The binder covers a surface of a DUF985 domain-containing protein where aromatic side chains and prolines lie among charged strands and loops, and it meets that surface with its first and third helices.

Target sequence: MDSESSPRGDRATSDRPATAAALDLSPHPEGGWYRETWRSEVTVHPEGYPGGRPSATAIHFLLPPGEESRWHTVRSAELWLWHSGGPLHLDLGGSGHTPSGQPSRLVLGPDLERGQVLQAVVPPGVWQRAEPAGDDEVLVSCIVSPGFSFEDFRMLDG

Starting binder: QMSPAEMEFLYKFGARMIEFLAERGDEDVPELRAMLEEARNNPEEFVEFMDLLDEYQWRQYRRRRQ

This is the structural model for those sequences.
């Protein structure tokens, strides 16, 4: 039975990376550190949503090496914007019930000559996961439009 | 609509967010804990509470910067 402090996945603020401290980021239960940085005051009522949404929301998201954003979908599109650190693997797993066994991979980062990209859009409902490509932490922003609601969120193993 | 596994994950998410606020001395933590527990027992309200908690964190950040 799951206990309140699993040794493998529990991260207290006492182990907070310097970048997370500087940006006042909160621990994410699956790994990494995040904070909502913007929530639009403009409300939209898009077709296919159960209610209104901010027109956009944004977070900072920090992934230390060895940590990941696990497979999930969001009803809205999600823009990933690379800021600093090492390259990030962003895997797209299609729109099926579960992620594709052969996901496609984008590499976010500054080395444009190697085909890295500074930003990428995950289309609505597409499975996504991310992890640092190497031994450096990665800082990104993630923008969701229409804005994020937990009503729109699905994860693998649900 | 939300599976029991997704609810358990989001409950842990919410509990950890509140714990982080508690470590920083946030004065509303007792009320937030009570709201999380009540929302856990009312699935229709749970997602609404999780969105509220996320927005609360954003508002607290803005308040500290001003």
């Amino acid at each position: 039975m799951d206990s309140e402090s699993s040794p493998r996945g529990d991260r207290a603020t006492s182990d907070r990376p310097a970048t997370a401290a500087a940006l006042d980021l909160s621990p994410h239960p699956e790994g990494g550190w995040y904070r909502e940085t913007w929530r639009s005051e403009v409300t939209v009522h898009p077709e296919g949503y159960p209610g209104g949404r901010p027109s956009a929301t944004a977070i900072h998201f920090l992934l230390p090496p060895g940590e990941e954003s696990r497979w999930h979908t969001v009803r809205s599109a999600e823009l990933w914007l690379w800021h600093s650190g090492g390259p990030l693997h962003l895997d797209l797993g299609g729109s099926g019930h579960t992620p594709s066994g052969q996901p496609s991979r984008l590499v976010l980062g500054p080395d444009l000559e190697r085909g890295q990209v500074l930003q990428a859009v995950v289309p609505p409902g597409v499975w996504q996961r991310a992890e640092p490509a190497g031994d450096d932490e990665v800082l990104v922003s993630c923008i969701v439009s229409p804005g994020f609601s937990f009503e729109d969120f699905r994860m693998l193993d649900g | 609509q939300m599976s029991p596994a997704e609810m358990e994950f989001l409950y842990k998410f919410g509990a950890r967010m509140i714990e982080f606020l508690a470590e920083r001395g946030d004065e509303d933590v007792p009320e937030l804990r009570a709201m999380l527990e009540e929302a856990r027992n009312n699935p229709e309200e749970f997602v609404e509470f999780m969105d509220l908690l996320d927005e609360y964190q954003w508002r607290q950040y803005r308040r500290r910067r001003q």

Every structure and outcome here is predicted, and none rests on a binding measurement. Each variant is made from, and compared with, the parent sequence, meaning the best design so far. Mutated positions are always the binder's.

## Variant 1

What comes of E to Q at position 55 with Y to Q at position 61?

The variant ranks about level with the parent sequence, which is kept. In helix 3, Q55 still rests against target R39. Q61 loses the tyrosine's hydrogen bond to target R35 but lies against that residue and target D24.

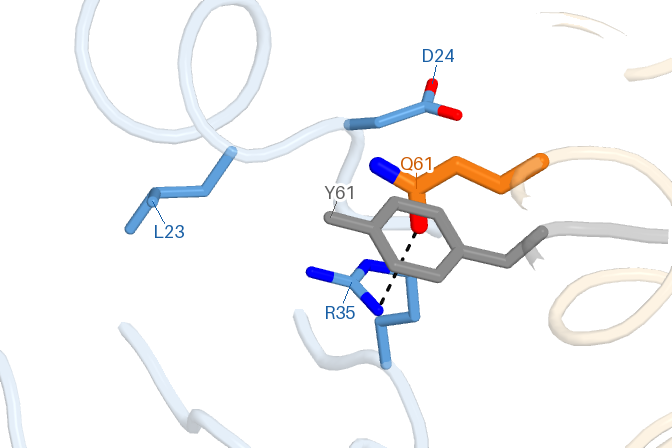
Y to Q at position 61 is shown near target D24 and R35, with the old side chain gray, the new one orange and target residues blue. Here and below, any dashes link polar atoms that lie close in one sampled model; the description keeps to bonds found in a majority of the models.

## Variant 2

How does E to Q at position 6 fare alongside K to R at position 12?

The ranking hardly moves, so neither is retained. In helix 1, Q6 gives up a hydrogen bond to the backbone of target M155, while R12 gains a salt bridge to target E30. Gains and losses may offset each other.

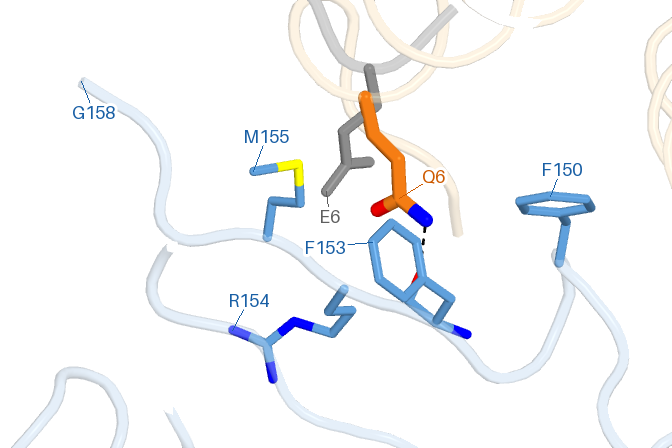
E to Q at position 6 is shown beside target R154 and M155.

## Variant 3

What follows from Q to R at position 57 and W to Q at position 58?

This pair scores about the same and is set aside. R57 adds a salt bridge to target D24 but approaches the positive target R35. W58 spans target E36 through R39, whereas Q58 reaches only E36.

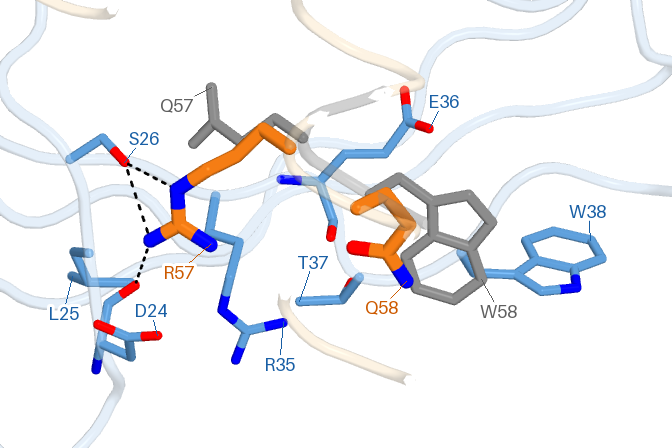
Q to R at position 57 and W to Q at position 58 appear with target D24, R35 and E36.

## Variant 4

Does F to M at position 13 change the ranking?

Not appreciably, and phenylalanine stays. Methionine preserves this helix 1 position's contacts with target H28, P29 and F150, losing target Y34. A flexible nonpolar chain seems an adequate substitute for the ring.

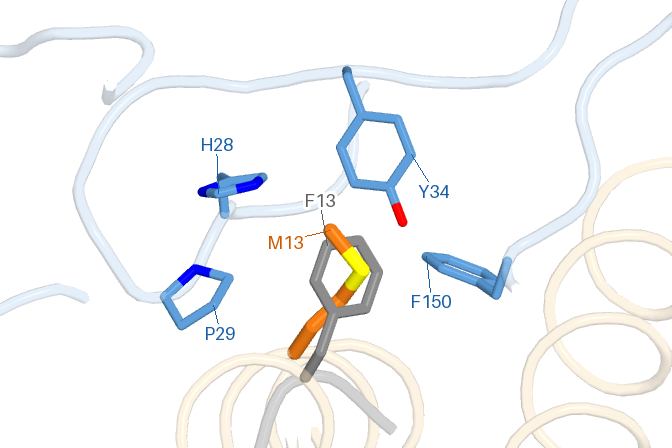
F to M at position 13 is shown among target H28, P29, Y34 and F150.

## Variant 5

Where do K to R at position 12 and R to L at position 16 leave the design?

It ranks much as before, and the parent sequence stands. R12 finds no lasting partner this time. L16 keeps contact with target P27 but lacks the arginine's hydrogen bond to the backbone of target R11, suggesting that bond is dispensable here.

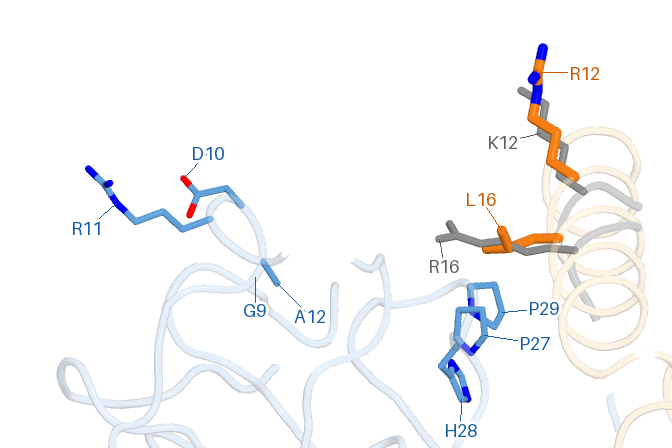
K to R at position 12 and R to L at position 16 appear with target R11 and P27.

## Variant 6

What is the effect of L to I at position 10 plus K to N at position 12?

The result is roughly a tie, and neither carries forward. Leucine touches target F150 and F153, while isoleucine, branched nearer the backbone, touches only F150. Position 12 has no stable target contact before or after.

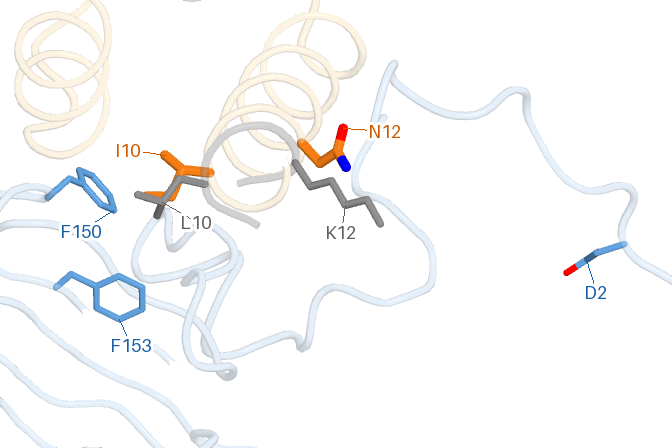
L to I at position 10 and K to N at position 12 appear with target F150 and F153.

## Variant 7

How does Y to Q at position 61 do alone?

It scores on a par with the parent sequence and is not adopted. Glutamine stays against target R35 without the hydrogen bond, and binder R64 loses its salt bridge to target D24. Neither interaction appears essential.

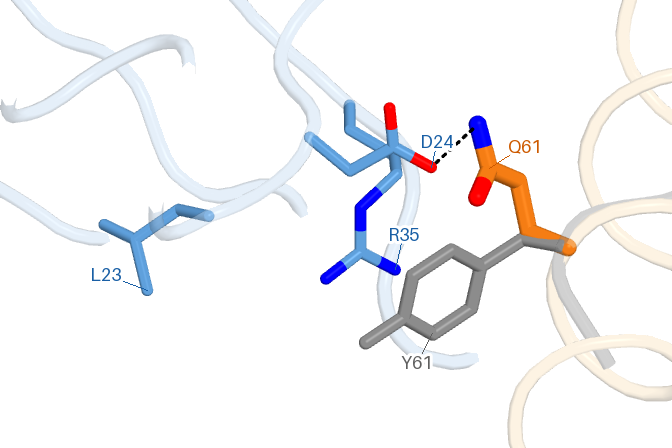
Y to Q at position 61 is shown near target L23, D24 and R35.

## Variant 8

What happens with R to F at position 16?

The variant ranks worse and is dropped. Arginine lies against target R11 and P27, but the mutant cannot be placed reliably on the target. Since leucine is tolerated in variant 5, the rigid ring is a likelier cause than the lost charge.

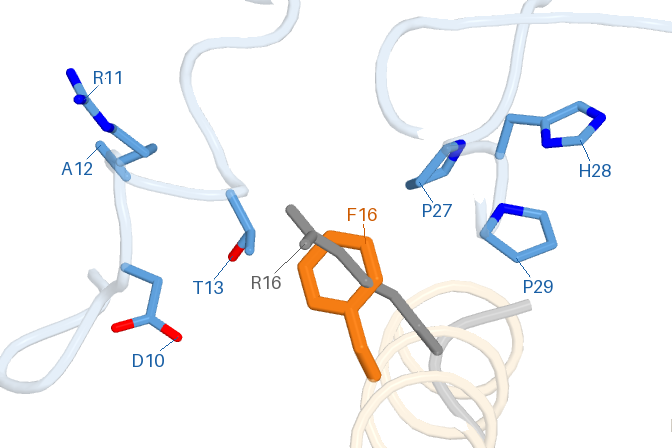
R to F at position 16 is shown with target R11, P27 and H28.

## Variant 9

How do E to R at position 6 and F to Y at position 13 compare with the parent sequence?

They score about level and are left behind. R6 trades the backbone hydrogen bond at target M155 for bonds to the backbone of target F150, E151 and F153. Y13 retains the phenylalanine's contacts and adds a hydrogen bond to target Y34. The contacts do not explain why this brings no gain.

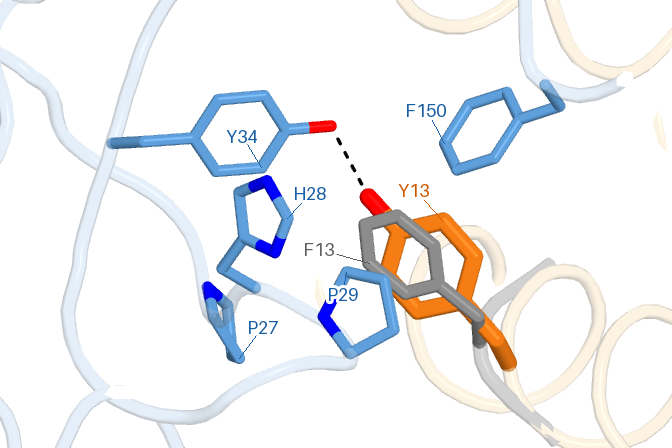
F to Y at position 13 is shown among target H28, P29, Y34 and F150.

## Variant 10

What results from R to A at position 16 with R to H at position 24?

The pair scores below the parent sequence, so both arginines stay. They contact target R11 and P27 from position 16, and target D24 from position 24. The variant's binding geometry is uncertain, and either mutation could be responsible.

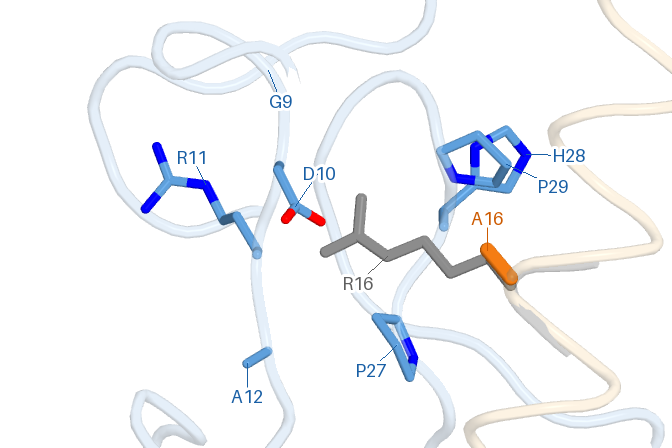
R to A at position 16 is shown near target R11 and P27, with the variant overlaid on the parent sequence's pose.

## Variant 11

Do F to V at position 13 and R to E at position 64 make a difference?

The ranking is essentially unchanged, and neither is kept. The smaller V13 holds target H28 and P29 but no longer reaches target Y34 or F150. E64 replaces a salt bridge to target D24 with a like-charge encounter. Why these losses cost so little is unclear.

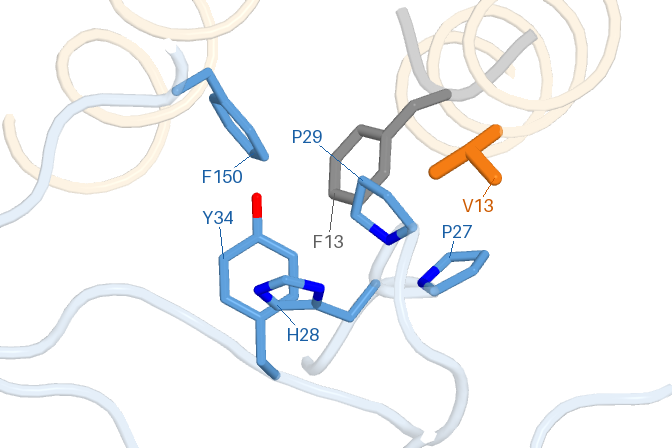
F to V at position 13 is shown with target H28, P29, Y34 and F150.

## Variant 12

How does the design respond to A to K at position 5 and D to Y at position 51?

It ranks worse, and the parent sequence remains. A5 only grazes target D157, whereas D51 in helix 3 hydrogen bonds to target S149 and the backbone of target F150. A bulky tyrosine may disrupt that fit, though no dependable complex emerges and the mutations are not tested separately.

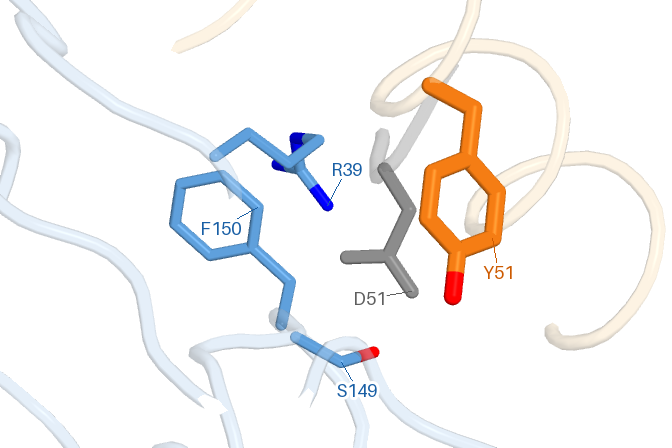
D to Y at position 51 is shown beside target R39, S149 and F150.

## Variant 13

What does F to N at position 20 do?

It ranks far better and becomes the parent sequence. The phenylalanine in helix 1 lies across target R16, L25, S26 and P27, while asparagine touches only S26. Binder Q57 also loses its hydrogen bond to that serine. A small amide may suit this fairly polar edge better than a large hydrophobic ring, but the contacts alone do not explain so large a gain.

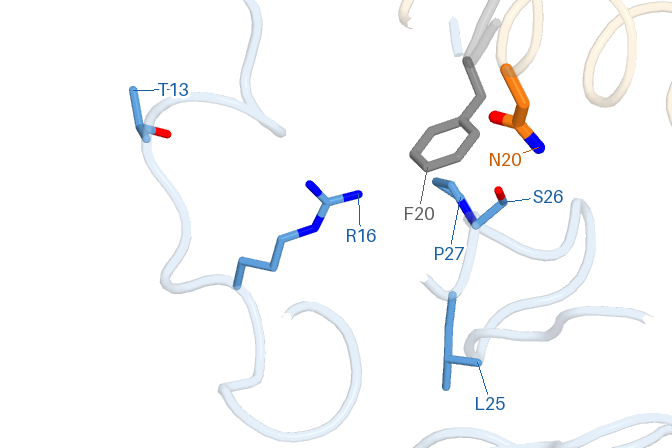
F to N at position 20 is shown with target R16, L25, S26 and P27.

## Variant 14

With N20 in place, what comes of Q to S at position 1 and S to D at position 3?

The variant scores about the same and is not carried forward. Both positions sit in the binder's opening loop, at the fringe of the interface. S1 loses a faint contact with target R154, and D3, like the serine, just brushes target D157.

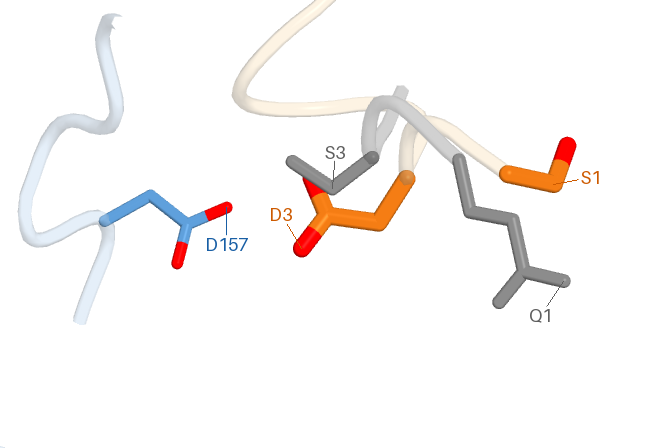
Q to S at position 1 and S to D at position 3 appear with target D157.

## Variant 15

How does W to Y at position 58 fare?

It ranks alongside the parent sequence, so tryptophan stays. Tyrosine covers the same target strand, E36 through R39, and adds a hydrogen bond to the backbone of R39. Either ring seems to serve.

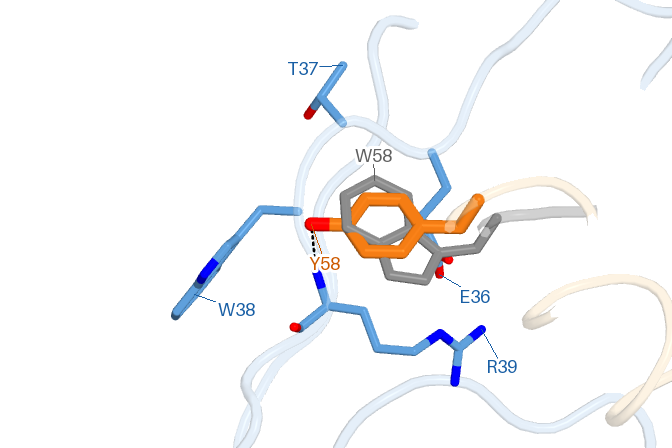
W to Y at position 58 is shown against target E36, T37, W38 and R39.

## Variant 16

What follows from E to D at position 6 together with M to G at position 50?

This variant scores far below the parent sequence and is discarded. E6 bonds to the backbone of target M155 and M50 rests on target F150, but their replacements cannot be located with confidence. Glycine removes a nonpolar side chain and tends to destabilize helices, making it a plausible cause, although the shorter aspartate may contribute.

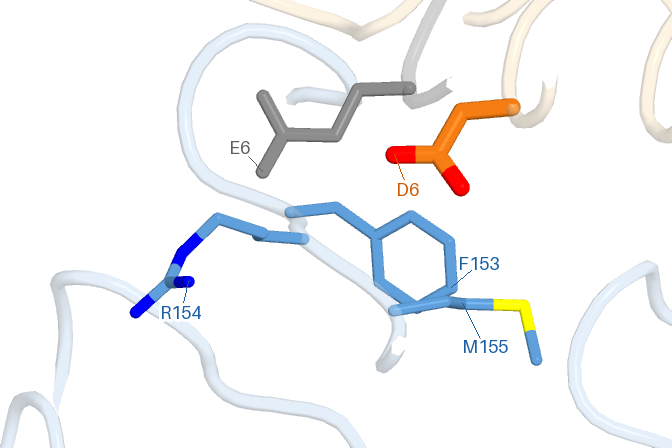
E to D at position 6 is shown near target F153, R154 and M155.

## Variant 17

Where do F to W at position 13 and Y to W at position 61 place the design?

It scores above the parent sequence and takes its place. W13 keeps target H28, P29, Y34 and F150, extends to target F153 and hydrogen bonds to Y34. W61 stays on target R35, adding contact with target T37 and a hydrogen bond to target D24. The larger rings probably cover the surface more fully, but neither can be credited alone.

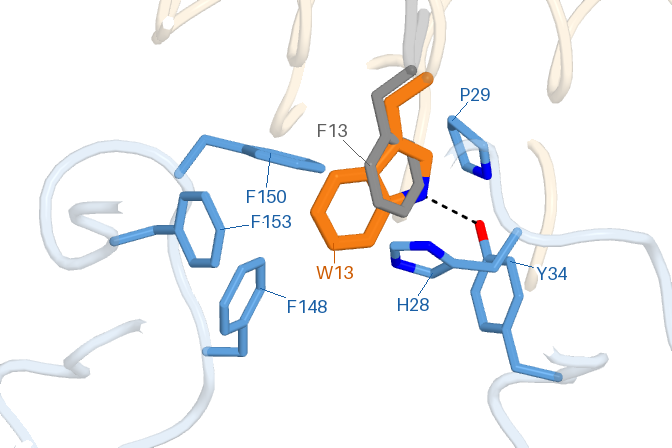
F to W at position 13 is shown among target H28, P29, Y34, F150 and F153.

## Variant 18

What is the effect of F to L at position 9?

The variant ranks far worse, and phenylalanine is retained. In helix 1, F9 touches target P29, E30, F153 and M155, while leucine keeps only P29 and M155. Binder L10 also loses target F153, and binder W13 loses its hydrogen bond to target Y34. The ring may therefore help seat its neighbors.

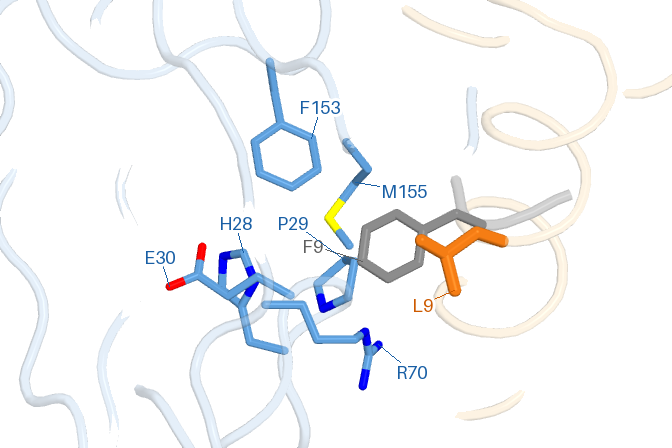
F to L at position 9 is shown with target P29, E30, F153 and M155.

## What the target wants

The best design is variant 17, which ranks far better than the start and has a confidently predicted interface. It carries F to W at position 13, F to N at position 20 and Y to W at position 61.

Final binder: QMSPAEMEFLYKWGARMIENLAERGDEDVPELRAMLEEARNNPEEFVEFMDLLDEYQWRQWRRRRQ

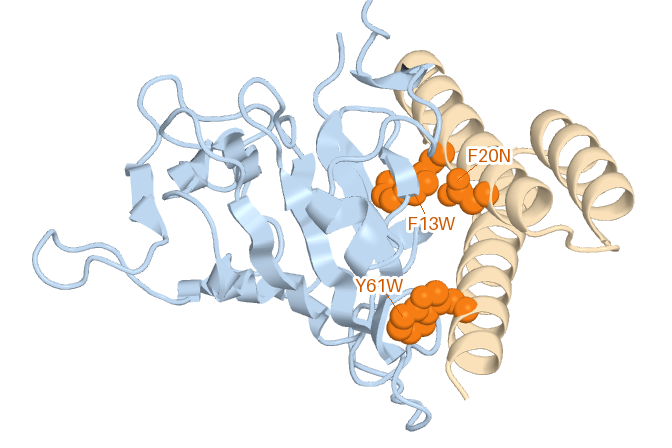
The final complex is shown with the target pale blue, the binder pale orange and the side chains that differ from the start as orange spheres.

The predictions favor a nonpolar binder face, formed by F9, L10, W13 and M50, over the patch around target P29, F150 and F153. Position 9 prefers phenylalanine to leucine. Position 13 accepts several largely nonpolar side chains and does best as tryptophan paired with W61, which lies on target R35 and T37. Tryptophan or tyrosine at position 58 covers the same strand.

Among polar contacts, the predictions favor a small amide at position 20 beside target S26, and support keeping D51 by target S149 and E6 by target M155. Extra hydrogen bonds or salt bridges do not reliably raise the ranking.

They disfavor phenylalanine at positions 16 and 20, leucine at position 9, and the binder combinations A16 with H24, K5 with Y51, and D6 with G50.